Engineer: The target is PsbP from Cyanobacteriota: MKRLFLLLLAGIAVSACSPGESVSQSTPSPASPTPLPSLPPPPTPLASPSPASPVSQTYRDPKGQFEISFPRGYTHKGTGTGVAFVSADQGFAGAVDYGSAEGSQLTSEQLETALKTEYQTRLQEVTWQATKVQPDGSVRIDWVGKDNNNNTLDAVSIVEQRGNTIYVLNLLGVNQPYQNYNQDAEAIVNSYRIQPGSPASPAPNASPASPQSSLQSPASQNSQDSQN

The starting nanobody, numbered sequentially along its chain, is: EVQLVESGGGLVQPGGSLRLSCTTSTSLSIFIAQGWYRQAPGKQRELVASIFSDGSTYYADSMKGRFTISRDNARNTVFLEMNNLTTEDTAVYYCNARRSAGGALLDIYWGQGTQVTVSS

Here is the predicted structure of the unmutated complex.
Amino acid sequence: MKRLFLLLLAGIAVSACSPGESVSQSTPSPASPTPLPSLPPPPTPLASPSPASPVSQTYRDPKGQFEISFPRGYTHKGTGTGVAFVSADQGFAGAVDYGSAEGSQLTSEQLETALKTEYQTRLQEVTWQATKVQPDGSVRIDWVGKDNNNNTLDAVSIVEQRGNTIYVLNLLGVNQPYQNYNQDAEAIVNSYRIQPGSPASPAPNASPASPQSSLQSPASQNSQDSQN
Amino acid sequence: EVQLVESGGGLVQPGGSLRLSCTTSTSLSIFIAQGWYRQAPGKQRELVASIFSDGSTYYADSMKGRFTISRDNARNTVFLEMNNLTTEDTAVYYCNARRSAGGALLDIYWGQGTQVTVSS
């Protein structure tokens, strides 16, 4: 039936926000006054830069909603509202799926609740682990579970709304720990661009270590693929 | 309602060959990947071979050179040709398929399995 849109329309949403009395005062105490600011140049000329998998193919959504790239050995296939992808050994898989928010503007907590509610109805088991609102406003949700065929899932979901469109990226270790695919997952996530060419996205919470997303998101490539 | 049905298992002598078939109830075009797995008694299920929607294939290292995966889209069937079998190939063999549509959670379907027994 409907995916995220059903959850949004059912949005019971509103009243369940917990009262926010969470003054977290257990900050780690600042170190003694002499610690150097630890901005080391990472030492070596990087005999070991992140060995993130190089990406080899870029998928550009025909409706211009997103771009994403995949390491060598991955297969991907457009779905009309996203893209599915799978590693050569089938141990890592995922998808992007997007759809209309139907005029709603959802908070991060409402997006989280909508995804969790849908996945609880679609999975045999699910256990939610970490949830984190990221600097760009997306919600990252770590979870483990089982699908209805007893496959074990070790997963990350990233959900966000831009304008009237909700986007979900899932990254799934399938009968495999997610950690076996960390380098692939990082490459995929780092290449993921919602509405490329759209302004104002603060995608550059530019950690100094990876400003190099430019190769896989040349805006000029978008215009080529509207035909297929 | 996607159904996968394996056939072609049975008893074979060491050094022999078998061809397994996996017929689906749908067109194969809805899948991004299909594959064969096996599970020997007391062991975890392991990947044997995969075939992807772009026609590429993958084999687990221990299967290379002996096993061949292929498909016939007109008959909605995926095959596993197994050659030079040894007793260590004795297992239940399962086919699977991953659907490419249906949202951000990929649907994975399994057959019920077919027994392969290699014995002298």

Analyst: Every complex we discuss is a computed model, so the binding outcomes are predictions rather than measurements.

Engineer: What does I32->Y do in the binder's CDR1?

Analyst: It is predicted to impair binding severely. The binder's I32 rests against the target's T75, H76, K77, A84, F85 and V86, a largely strand-built surface. With tyrosine there, the complex cannot be modeled reliably. A large aromatic ring probably needs more room than this spot offers, so the starting design remains the incumbent.

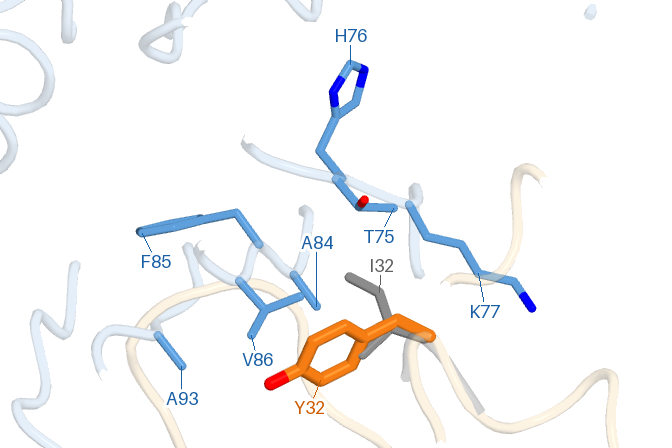
I32->Y overlaid on the earlier pose near target T75, K77, F85 and V86, with the old side chain gray, the new one orange and target residues blue. In every panel, a dashed line is a polar contact in that particular model; a bond that most other predictions lack is treated as absent in the text.

Engineer: How about D54->L in CDR2, together with G102->W and G103->D in CDR3?

Analyst: That variant is predicted to impair binding. In the incumbent, D54 only grazes the target's T75, G102 makes a backbone hydrogen bond to the target's R122, and G103 sits at the edge of the target's A95 and D97. The variant's placement is uncertain. Tryptophan might crowd the loop, or the new aspartate might repel the target's D97, but no single swap can be blamed.

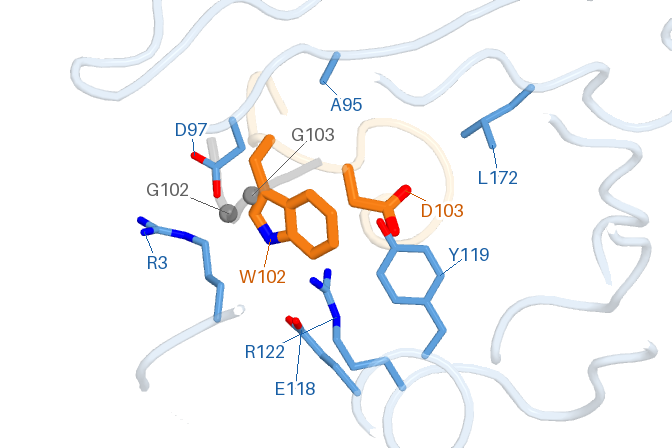
G102->W and G103->D overlaid on the earlier pose, with target D97, E118, Y119 and R122.

Engineer: And I108->P, further along CDR3?

Analyst: Predicted binding is heavily impaired. The binder's I108 forms a backbone hydrogen bond with the target's N149, whereas the proline variant has no dependable docked position. Proline removes a branched hydrophobic side chain, constrains the backbone and lacks an amide hydrogen, and any of those could matter. Isoleucine stays.

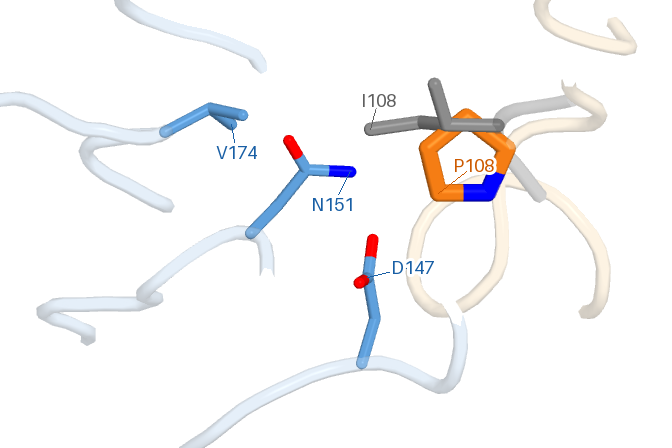
I108->P beside target D147, N151 and V174.

Engineer: What happens with S29->T and I30->L in CDR1, plus S100->R in CDR3?

Analyst: Together they are predicted to impair binding greatly. All three original residues face the target's K77: S29 hydrogen-bonds to it through the backbone, I30 brushes it and S100 lies against it. No trustworthy arrangement emerges after the swaps. A long, positive arginine beside that lysine is a plausible problem, though its effect is not separated from the other two.

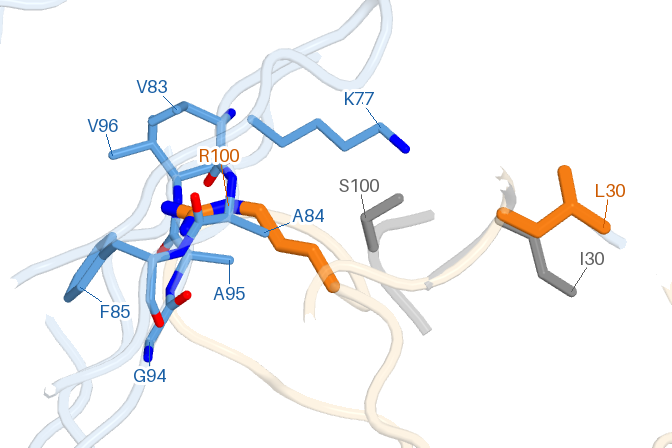
S100->R and I30->L overlaid on the earlier pose, around target K77, A84, F85 and A95.

Engineer: What about I32->V?

Analyst: This swap is predicted to improve binding greatly. Valine keeps contact with the target's H76, K77 and V86, while giving up T75, A84 and F85 in this model. CDR3 changes too: the binder's A101 gains a backbone hydrogen bond to the target's R122, and L106 reaches the target's L172, although L105 loses the target's L123 and W143. Valine is branched like isoleucine but one carbon smaller, which may let the whole binder settle more comfortably. This variant becomes the incumbent.

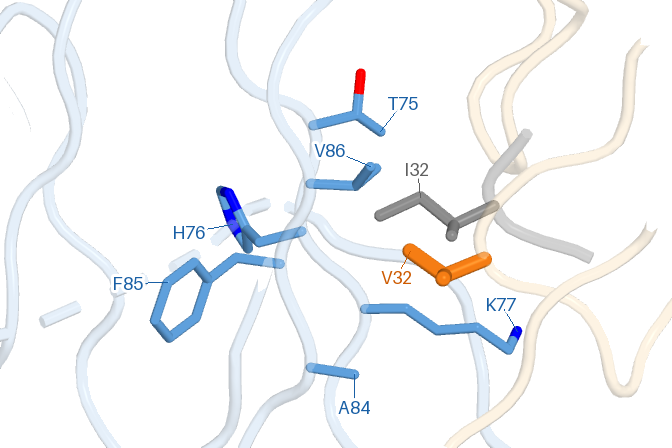
I32->V among target T75, H76, K77, A84, F85 and V86.

Engineer: How does R98->E in CDR3 fare?

Analyst: The prediction is a large impairment of binding. The binder's R98 lies along the target's Q90 and hydrogen-bonds to both its side chain and its backbone. With glutamate, the model cannot place the binder with confidence. A negative charge may be unwelcome by this target loop, which already carries D89. The swap is dropped.

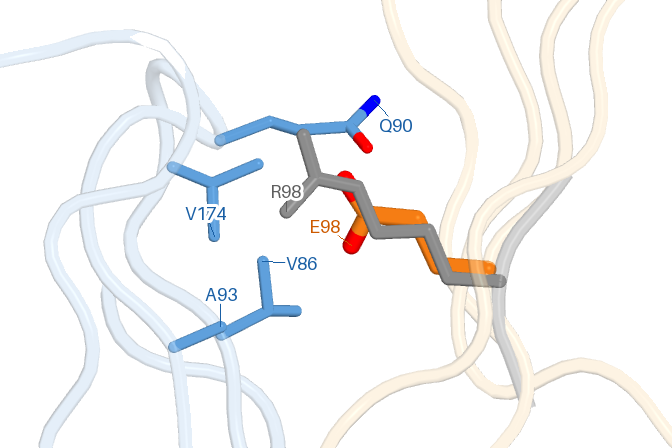
R98->E overlaid on the earlier pose, near target V86, Q90, A93 and V174.

Engineer: And V32->A?

Analyst: Alanine is predicted to impair binding sharply. The binder's V32 touches the target's H76, K77 and V86, and without it no reliable complex is obtained. A lone methyl group probably leaves that space underfilled. Taken with tyrosine and isoleucine, this suggests a narrow size preference centered on valine, which is retained.

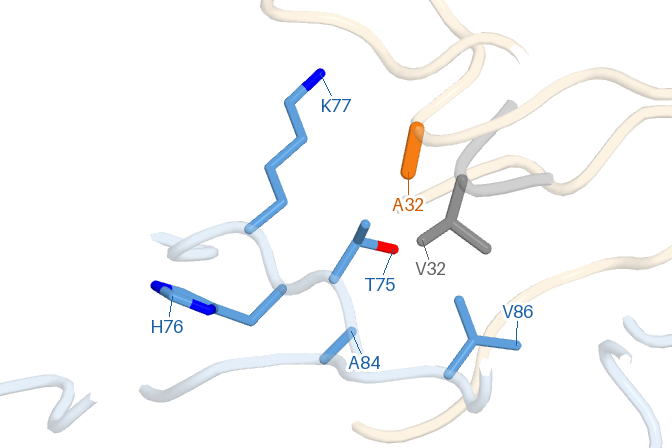
V32->A facing target T75, H76, K77, A84 and V86.

Engineer: What does I30->D do on its own?

Analyst: It is predicted to improve binding. Both the old and the new binder residue only skim the target's K77, so the contacts don't explain the gain. Aspartate could offer some longer-range attraction to the lysine, or suit a peripheral position better than a greasy side chain, but no salt bridge appears. The incumbent now carries D30 and V32.

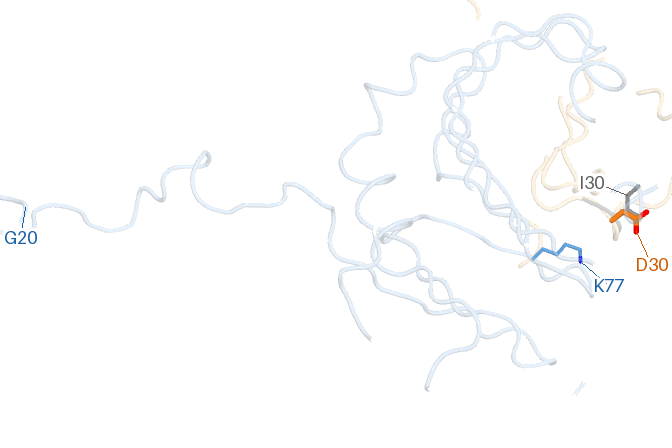
I30->D with target G20 and K77.

Engineer: What about S100->G?

Analyst: Predicted binding is essentially unchanged. In this incumbent, S100 makes only glancing contact with the target's T79 and A84, and glycine does the same. Elsewhere, the binder's Q34 loses a backbone hydrogen bond to the target's Q90, at no evident cost. The serine side chain seems to contribute little, but with nothing gained, the incumbent stands.

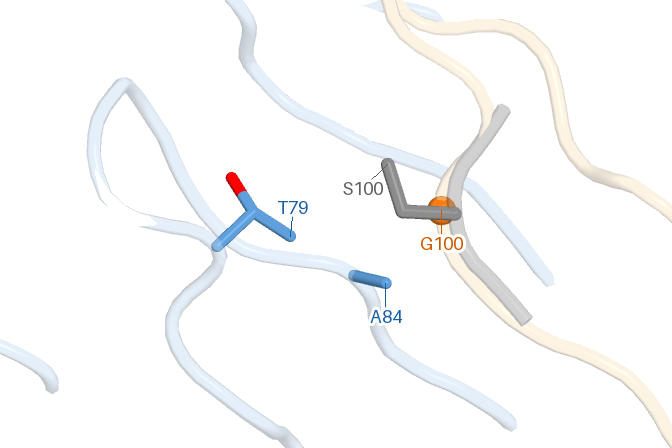
S100->G near target T79 and A84.

Engineer: And its neighbor, with A101->S?

Analyst: That is also predicted to leave binding about the same. Serine preserves the backbone hydrogen bond from binder position 101 to the target's R122 and adds another through its side chain. A hydroxyl must give up bonds to water to make such a contact, which may explain why it brings no net benefit. Alanine is kept.

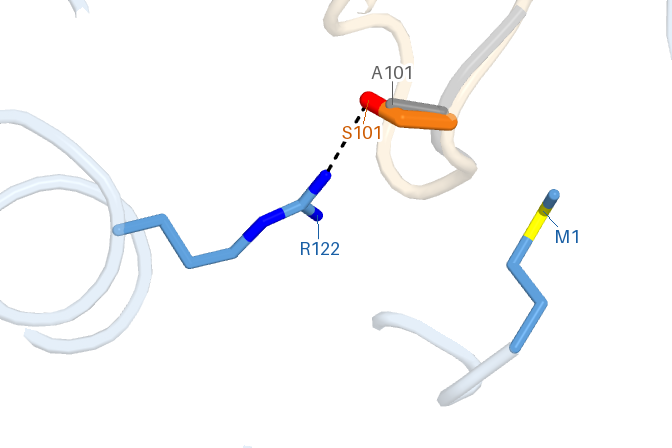
A101->S with target M1 and R122.

Engineer: How does I108->N come out?

Analyst: The models predict strongly impaired binding. In the incumbent, I108 nestles against the target's N151 and V174, with backbone hydrogen bonds to N149 and N151. Asparagine keeps the N149 bond and gains one to the target's D147, but loses the rest. Other links go too: binder Q34 to target Q90, binder L106 to target L172, and binder W110 to target N151. The new polar contact apparently cannot replace the hydrophobic fit, so the swap is rejected.

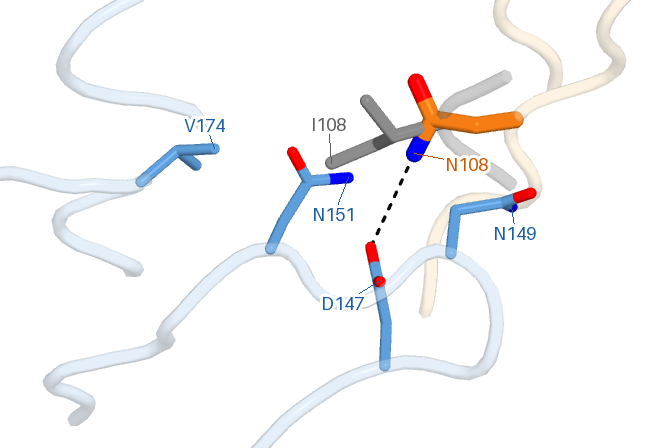
I108->N among target D147, N149, N151 and V174.

Engineer: Suppose we combine G35->L in CDR1 with G102->Q and A104->G in CDR3?

Analyst: A major impairment of binding is predicted. Beforehand, G35 is marginally in touch with the target's Q90, and G102 has its backbone bond to the target's R122. The binder's A104 tucks against the target's A95, V168 and N170, with a backbone hydrogen bond to N170. The variant yields no convincing binding geometry. Losing that methyl group or adding bulk at either glycine could be responsible, and this combination cannot tell us which.

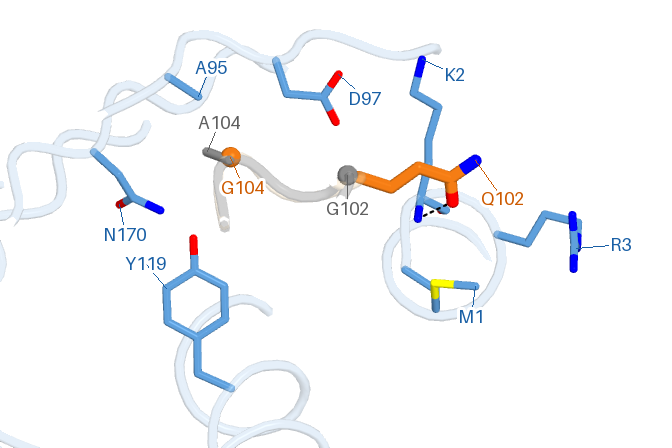
A104->G and G102->Q with target A95, D97, Y119 and N170.

Engineer: What about G102->Q with A104->K and L105->I?

Analyst: This set is predicted to impair binding severely as well. Besides the G102 and A104 contacts just described, it involves the binder's L105, which leans on the target's Y119, R122 and W143. Again, the docking is too uncertain to interpret. Lysine may be too long for alanine's niche, and isoleucine branches closer to the backbone than leucine. Every variant replacing G102 has fared worse, but always with other swaps, so its role is unresolved.

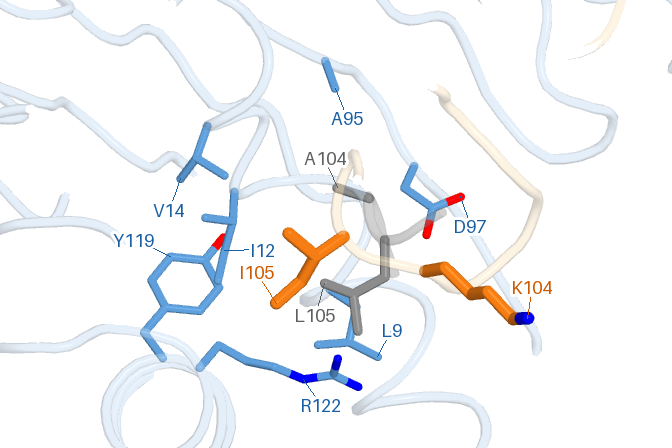
L105->I and A104->K with target A95, D97, Y119 and R122.

Engineer: And Q34->T in CDR1, with R98->I and G103->L in CDR3?

Analyst: The trio is predicted to improve binding. The binder's L103 keeps glycine's backbone hydrogen bonds to the target's D97 and Y119. Its side chain adds contact with the target's L4, F5, L8, L115, E118 and Y119, a mostly hydrophobic group of helical residues that should suit leucine. The binder's A104 also gains a backbone bond to the target's D97.

Meanwhile, T34 and I98 give up their predecessors' hydrogen bonds to the target's Q90 and only brush it. The binder's Y37 now touches Q90, and its N96 hydrogen-bonds to it, so arginine is evidently dispensable in this setting. Leucine's new contacts are a tempting explanation for the gain, but none of the swaps is tested alone. All three enter the incumbent.

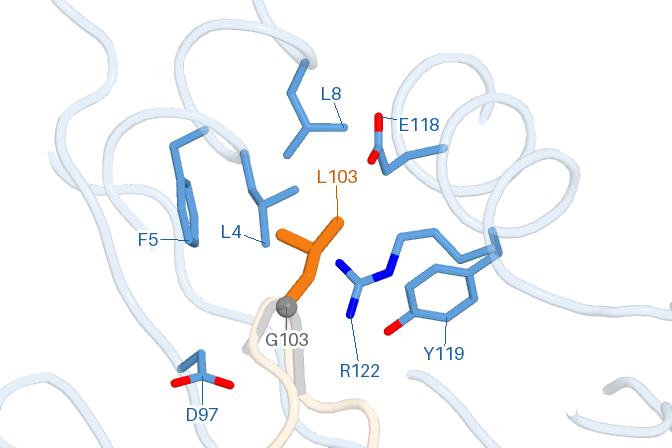
G103->L among target L4, F5, L8, D97, E118 and Y119.

Engineer: What does I108->A do?

Analyst: It is predicted to impair binding substantially. Alanine keeps both backbone hydrogen bonds to the target's N149 and N151, but loses isoleucine's side-chain contact with N151 and V174. The binder's L103 picks up the target's R122, which does not compensate. Since the backbone bonds survive, the hydrophobic side chain looks important in itself, consistent with the proline and asparagine results. The incumbent holds.

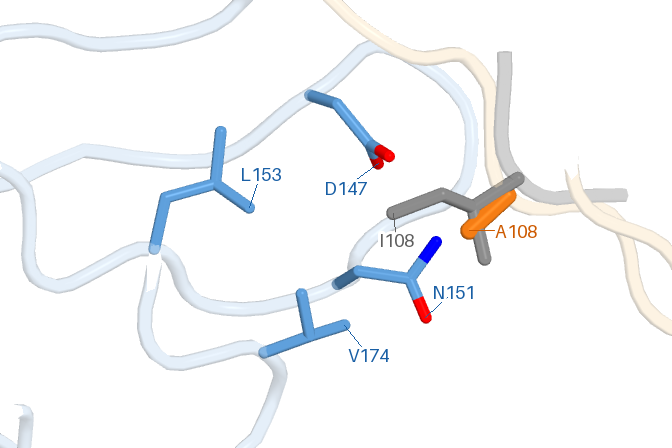
I108->A beside target D147, N151, L153 and V174.

Engineer: Which design is best overall?

Analyst: The one carrying I30->D, I32->V, Q34->T, R98->I and G103->L. Its interface is modeled with confidence, and it is predicted to bind far better than the starting design. Its sequence is: EVQLVESGGGLVQPGGSLRLSCTTSTSLSDFVATGWYRQAPGKQRELVASIFSDGSTYYADSMKGRFTISRDNARNTVFLEMNNLTTEDTAVYYCNAIRSAGLALLDIYWGQGTQVTVSS

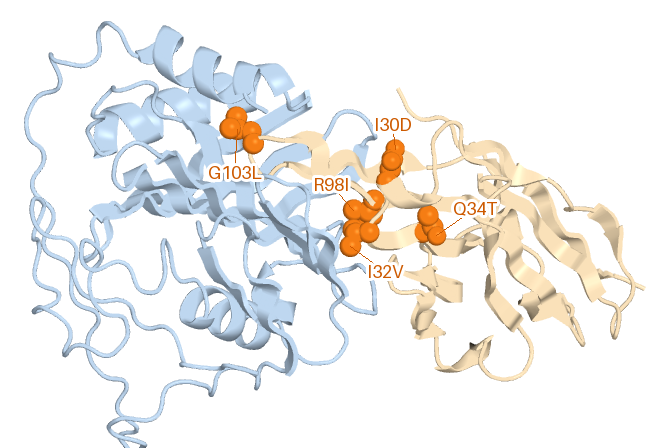
The whole final complex, with the target pale blue, the binder pale orange and side chains that differ from the start as orange spheres.

Engineer: So what does this target want from a binder?

Analyst: The predictions favor closely sized hydrophobic side chains supported by backbone hydrogen bonds. The clearest preferences are valine at binder position 32, against the target's H76, K77 and V86, and isoleucine at 108, against the target's N151 and V174. In CDR3, the favored design has L103 against the target's helices, a small A104 by its A95, V168 and N170, L105 by its Y119 and W143, and L106 by its L172, though their individual contributions are not isolated.

The binder's Y37, L47, F52 and Y58 cover the target's V86 to Q90 stretch, with S50 and N96 supplying hydrogen bonds to Q90. Aspartate is favored at peripheral binder position 30, while 100 and 101 tolerate the small swaps tried. The predictions argue against tyrosine or alanine at 32, glutamate at 98, and proline, asparagine or alanine at 108, and they suggest caution in changing G102, A104 and L105.